Biochemist: The target is a myosin heavy chain from Nostocaceae, possibly a single domain of it: MTFTLDNRSQNKESSLTQALRQIQQLNSKIAVLEQQHQDYVQKQQNLITAIAEICISPIQEVQALRILIYRGEAACRQYLRSVLMKQNQATKMSAEQMEKPTLTKGAKNQSSLQNSKK

The starting binder is a 76-residue minibinder: NEEEEEISEEIRKQAKKRYKIVVARYLIITMSSGKNKEKAQKLLEAFEKFDKYEDEDPEKEYKMMEEAEDLMEELS

Structure prediction before any mutation:
């Protein structure tokens, strides 16, 4: 606790009030900027988690991490989409074998429909 | 195309730590198998060089990552 011997700051009351208001405004601005920074960091942290979840081989994972480090988020997300496409193709082929591809067409094949894969 | 610099330095450091964990785990598995010992030794050397160059020489750091990736593909 510092003591104040000469406290003429009383005659600067409006100046002190003004400074306190400016400090409050600065603190509010800092809080907003910190929240924006945290949202940005969280988005990028989610990408590191996605790399570990999507890449099932260590080679894919190190490649995705290298891309993220040196080419950035967009390039890394593009690489992960290509990995997911390959995994979906492999999963779909296994499922088709399990479902016994004796489809008589009536059905699903529907081309027409072509939504998911084709 | 300046989107490449959008990641924070904190995230870049976290990504490099994750990279080292992945390579170290792969090395343990590969060296324990006893197969392809020469390439596994080269991968260990690239990993150690990455650790040496990390945050000191970005160009060599990147090159060691590429070399490690190529060796992992050959070992797989």
């Amino acid at each position: 606790m510092t003591f104040t011997l000469d406290n003429r700051s009383q005659n600067k009351e409006s100046s002190l009030t003004q400074a306190l208001r400016q400090i409050q405004q600065l603190n509010s601005k800092i809080a907003v900027l910190e929240q924006q920074h945290q949202d940005y960091v969280q988005k990028q942290q989610n990408l590191i988690t996605a790399i570990a979840e999507i890449c099932i081989s260590p080679i894919q994972e190190v490649q995705a991490l290298r891309i993220l480090i040196y080419r950035g988020e967009a390039a890394c997300r593009q690489y992960l989409r290509s990995v997911l496409m390959k995994q979906n193709q492999a999963t779909k082929m296994s499922a088709e074998q399990m479902e016994k591809p004796t489809l008589t067409k009536g059905a699903k094949n529907q081309s027409s429909l072509q939504n998911s894969k084709k | 195309n300046e989107e490449e610099e959008e990641i924070s330095e904190e995230i870049r450091k976290q990504a490099k730590k994750r990279y080292k964990i992945v390579v170290a785990r792969y090395l343990i598995i590969t060296m324990s198998s006893g197969k392809n010992k020469e390439k596994a030794q080269k991968l260990l050397e690239a990993f150690e060089k990455f650790d040496k160059y990390e945050d000191e020489d970005p160009e060599k750091e990147y090159k060691m990552m590429e070399e490690a990736e190529d060796l992992m593909e050959e070992l797989s």

Where do they meet?

Structural biologist: On a mostly helical surface between target H37 and E73. The binder's N-terminal loop and the start of helix 1 lie by target Y40, V41, Q44 and Q45. Helix 1 continues across target I69, L65, V62 and P58, while helix 3 covers target I59, Q63, R66 and Y70. All structures here are computed, and every effect on binding is a judgment from a model's assessment of the interface, not a measurement.

Biochemist: Each mutant is compared with the template, the best binder so far. Take E6K, in the loop, where E6 makes a backbone hydrogen bond with target Y40.

Structural biologist: That edit is predicted to impair binding. K6 finds no stable partner and the binder shifts, with its I11 leaving target Q44 and Q45 for L68. Reversing the charge may unsettle the loop's position.

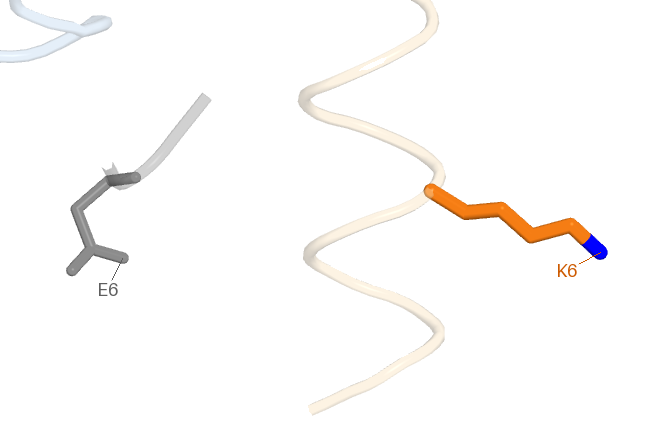
E6K in close-up, with the old side chain gray and the new one orange; target residues are blue in these views, though none is near enough to appear here. The close-ups each come from a single predicted structure, whose polar contacts are dashed; the text counts only contacts that most of the models share.

Biochemist: What about E3F? E3 has no consistent contact with the target.

Structural biologist: Predicted binding is essentially unchanged, so the template stays. The binder moves, trading some contacts elsewhere, but the new ring finds nothing steady to rest on.

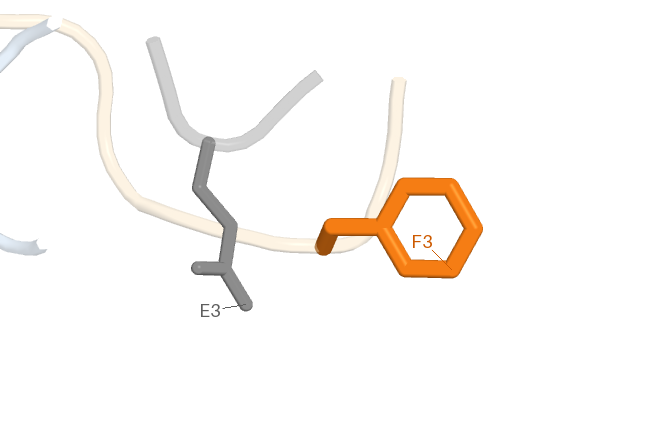
E3F, with no target residue close enough to show.

Biochemist: Next, I11H with V22L, both in helix 1. I11 lies against target V41, Q44 and Q45, and V22 against target P58, E61 and V62.

Structural biologist: The pair is predicted to impair binding severely, and the model cannot place the binder reliably. Either the histidine ring or the longer leucine might crowd the interface, but their effects can't be separated.

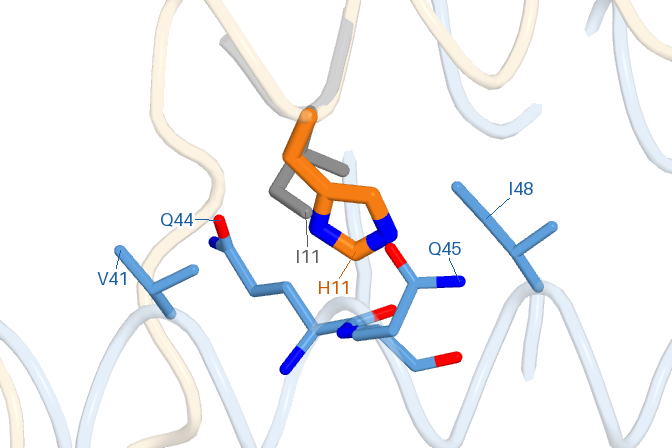
I11H beside target V41, Q44, Q45 and I48.

Biochemist: And E3V, back at that free loop position?

Structural biologist: Valine is predicted to impair binding. Like glutamate and phenylalanine, it makes no lasting contact, so the contacts don't explain the loss.

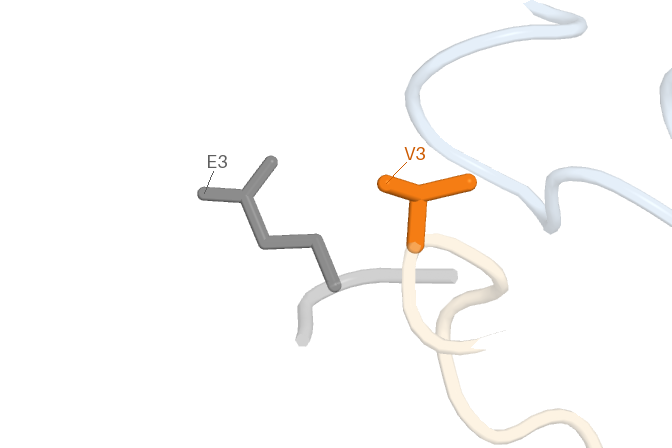
E3V, with no target residue within drawing range.

Biochemist: In helix 3, M72 rests on target P58, I59 and V62. What does M72V do?

Structural biologist: It is predicted to impair binding greatly, leaving no dependable docking position. Valine is still hydrophobic, but it probably lacks methionine's reach across this patch, and its branching suits a helix less well.

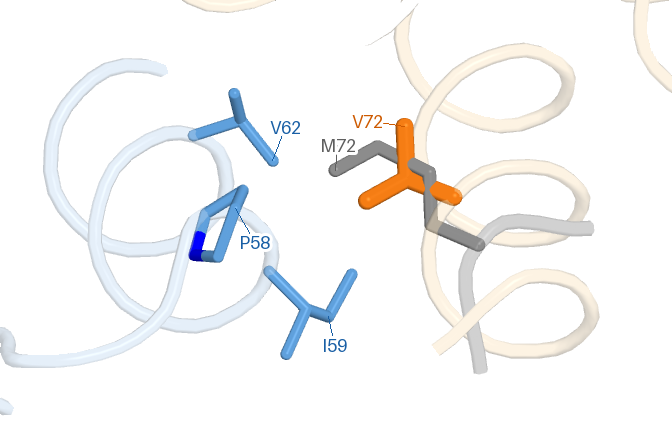
M72V with target P58, I59 and V62.

Biochemist: Now I11S with E66Q. I11 touches target V41, Q44 and Q45, and E66, in helix 3, forms a salt bridge with target R66.

Structural biologist: Together they are predicted to improve binding, and this mutant becomes the template. S11 hydrogen-bonds to target Q44, while Q66 stays against target R66 without the salt bridge. Binder S8 adds a hydrogen bond to target Q44, binder E10 meets target V41, and binder A15 meets target I48. A small polar residue may let helix 1 settle against the glutamine, though neither edit is tested alone.

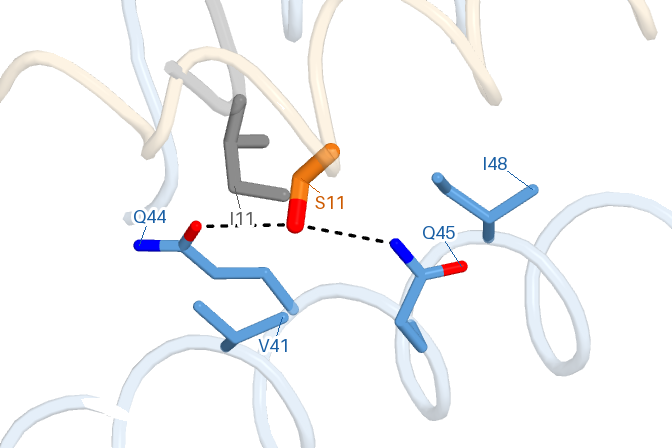
I11S near target V41, Q44, Q45 and I48.

Biochemist: How about M72Q with E73G? M72 covers target P58, I59 and V62, and binder E73 leans on target I59.

Structural biologist: This mutant is predicted to impair binding heavily, and its placement is uncertain. Glutamine puts a polar amide on a hydrophobic patch, while glycine removes a side chain and may fray the helix. Either could be responsible.

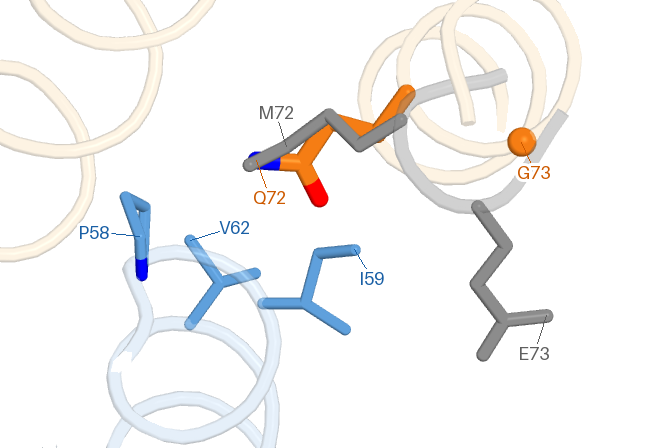
M72Q and E73G alongside target P58, I59 and V62.

Biochemist: Then Y19N with S76D. Y19, in helix 1, sits on target V62, and the terminal S76 only grazes target I59.

Structural biologist: They are predicted to impair binding sharply, with no trustworthy arrangement of the complex. Losing the aromatic ring over V62 seems the likelier cause, but the added negative charge could contribute.

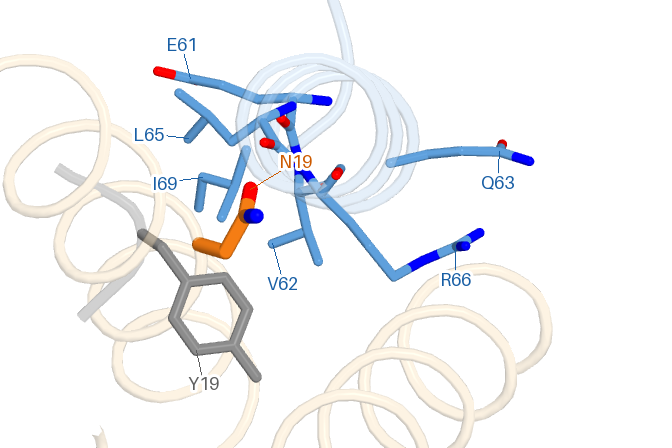
Y19N with target E61, V62, Q63, L65, R66 and I69.

Biochemist: A15, in helix 1, touches target I48 and I69. What happens with A15M?

Structural biologist: It is predicted to impair binding substantially. M15 keeps those partners and also reaches target L65 and L68, but the binder shifts. Its loop loses the backbone hydrogen bonds to target Y40 and Q44, and binder I7 leaves Q44. The larger side chain probably acts as a wedge, gaining local contact at the expense of the overall fit.

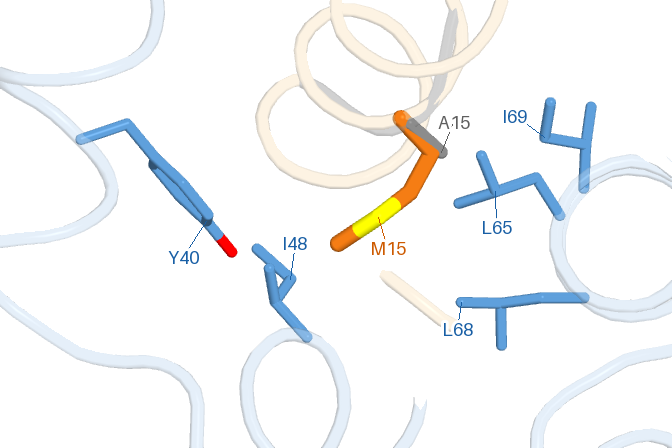
A15M among target Y40, I48, L65, L68 and I69.

Biochemist: Consider E10Y with Y26L, both in helix 1. E10 hydrogen-bonds to target H37 and touches target V41, while Y26 lies on target P58.

Structural biologist: The combination is predicted to impair binding severely, and no convincing complex emerges. It removes both a carboxylate suited to histidine and a ring suited to stacking on proline, and either loss might matter.

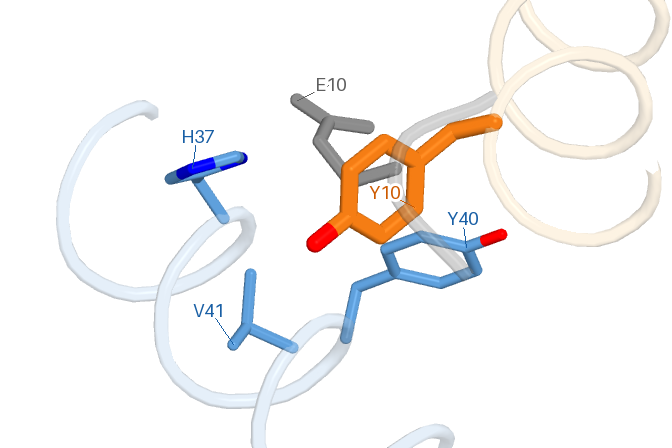
E10Y next to target H37, Y40 and V41.

Biochemist: And E69M, in helix 3? E69 lies against target V62 and Q63 and forms a salt bridge with target R66.

Structural biologist: That swap is predicted to impair binding greatly. M69 touches the same residues but cannot pair with the arginine's charge. Binder Q66 picks up a hydrogen bond to target R66, yet the binder moves and its loop loses its backbone bonds to target Y40 and Q44. The salt bridge may help hold the whole binder in register.

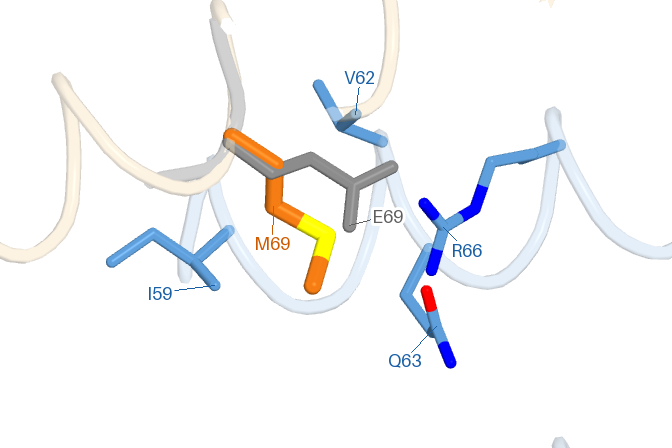
E69M facing target I59, V62, Q63 and R66.

Biochemist: What of R18Q with Y19W? R18 touches target I48 and L65 and forms a salt bridge with target E61, while Y19 rests on target V62.

Structural biologist: These edits are predicted to impair binding by a wide margin. Q18 keeps the hydrophobic contacts without the salt bridge, and W19 spreads onto target L65 as well as V62. The binder shifts, and its loop again loses its bonds to target Y40 and Q44. The missing charge, the bigger ring or both could be responsible.

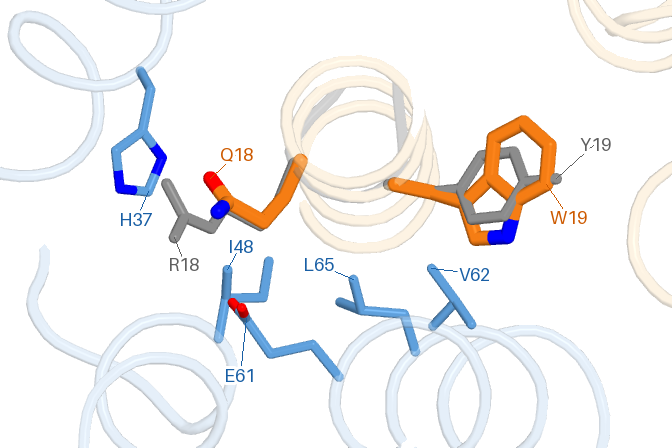
R18Q and Y19W with target H37, I48, E61, V62 and L65.

Biochemist: Take E10L with M72K. E10 contacts target H37 and V41, and M72 covers target P58, I59 and V62.

Structural biologist: This pairing is predicted to impair binding drastically, and the model finds no reliable way to dock it. Leucine cannot hydrogen-bond to the histidine, and lysine brings a charge to a hydrophobic patch. The result fits the other edits at 72, though only valine is tested there alone.

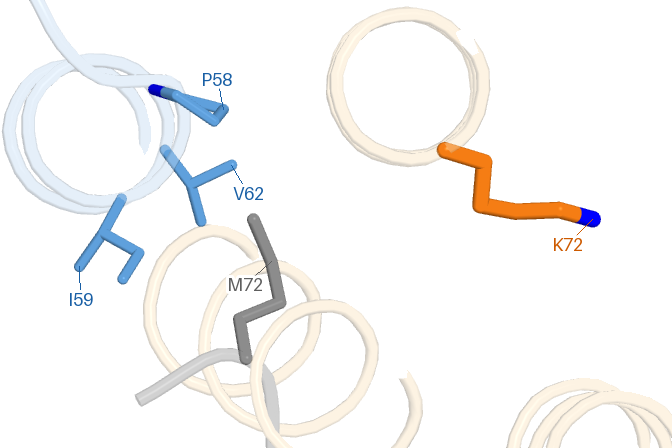
M72K over target P58, I59 and V62.

Biochemist: In the loop, I7 nestles against target Q44 and L68. What does I7V do?

Structural biologist: Although just one carbon goes, it is predicted to impair binding strongly. V7 touches target L68 and G72 but no longer Q44. The binder shifts, and its S8 loses its hydrogen bonds to Q44. Isoleucine's extra length seems to position the loop.

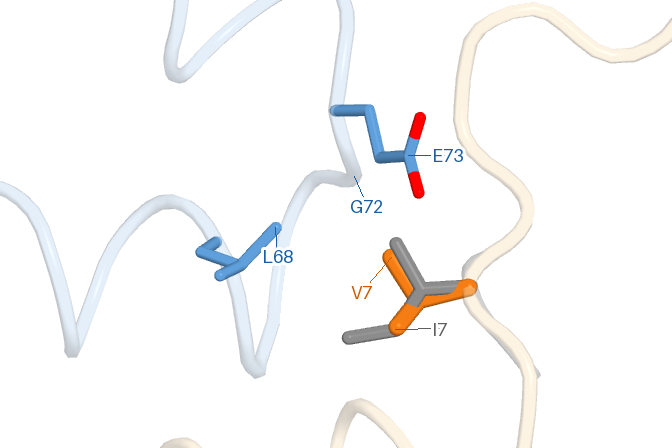
I7V near target L68, G72 and E73.

Biochemist: Now E6L, where E6 has that backbone hydrogen bond with target Y40.

Structural biologist: Leucine is predicted to improve binding, and this mutant takes over as the template. L6 lies against target R71, plausibly along the arginine's hydrocarbon stem. Lysine, tried in the starting binder, finds no such contact, so an uncharged hydrophobic side chain may suit this spot better.

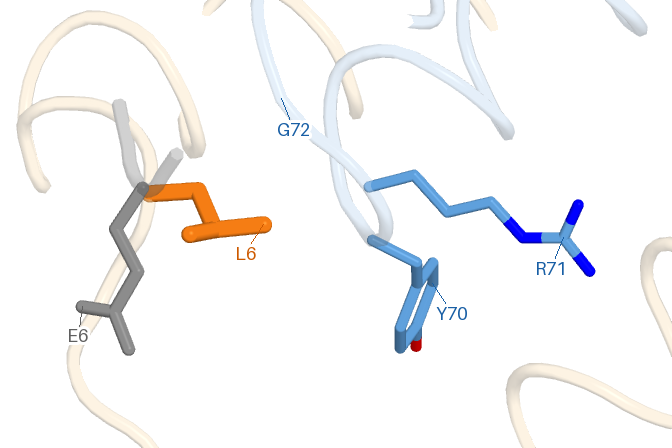
E6L beside target Y70, R71 and G72.

Biochemist: What about E2P with E5N? Neither loop glutamate has a regular partner on the target.

Structural biologist: The two are predicted to improve binding, and both join the template. P2 remains free, N5 just brushes target Y40, and the hydrogen bond from binder E10 to target H37 shows up again. A stiffer or less acidic loop might help, but the contacts explain little and neither edit can take the credit alone.

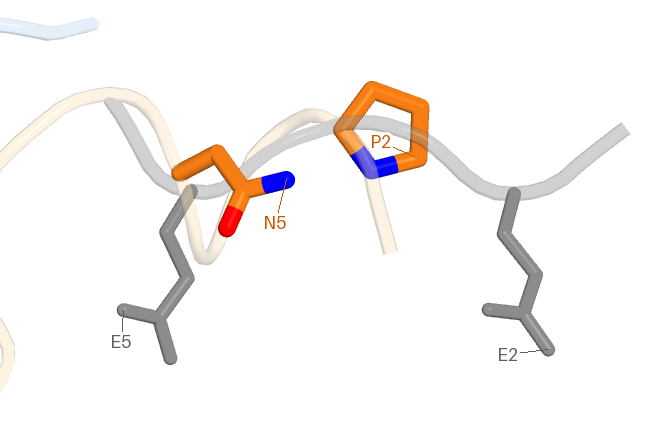
E5N and E2P, with no target residue near enough to show.

Biochemist: And K16R with Q66K? K16, in helix 1, touches target I69, and Q66 touches target R66.

Structural biologist: Predicted binding stays about level, so the template is kept. R16 and K66 retain those partners, although K66 puts a positive charge near the target's arginine, and binder A15 loses target I48. Both positions may be fairly tolerant, or the effects may cancel.

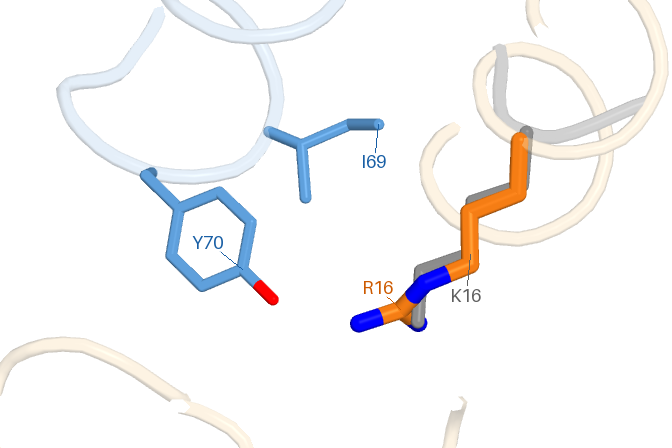
K16R with target I69 and Y70.

Biochemist: Which design comes out best overall?

Structural biologist: The one carrying E2P, E5N, E6L, I11S and E66Q. It is predicted to improve binding greatly over the start, and the model is confident of its interface.

Its sequence is: NPEENLISEESRKQAKKRYKIVVARYLIITMSSGKNKEKAQKLLEAFEKFDKYEDEDPEKEYKMMQEAEDLMEELS

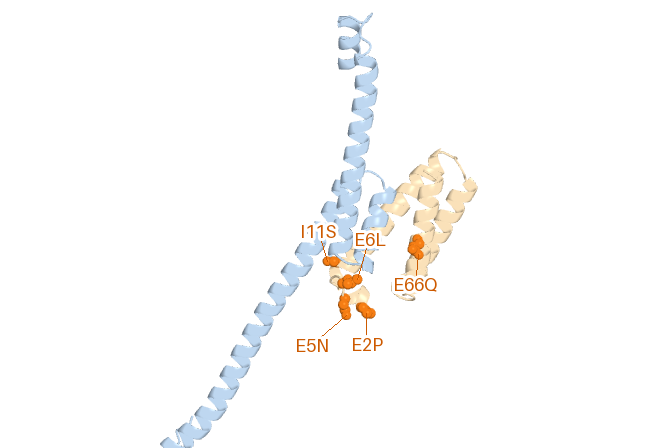
The final complex, with the target pale blue, the binder pale orange and side chains that differ from the start as orange spheres.

Biochemist: So what does this target want from a binder?

Structural biologist: At the N-terminal end, the predictions favor leucine at 6 against target Y70, R71 and G72, and isoleucine at 7 against target Q44 and L68. Serines at 8 and 11 hydrogen-bond to target Q44, and binder E10 to target H37. Position 15 is best kept small beside target I48 and I69.

Farther along, they favor methionine's long hydrophobic side chain at 72, over target P58, I59 and V62, and glutamate at 69, paired with target R66. Binder R18, opposite target E61, and binder Y19, V22 and Y26, along the target's hydrophobic strip, look worth keeping, though they are changed only in double mutants. Binder E61, Y62 and M65 cover target R66 and Y70 but are untested.

The predictions argue against bulk at 15, valine at 7 or 72, lysine at 6, and giving up the charge at 69. They also caution against extra local contact that pulls the binder's loop away from target Y40 and Q44.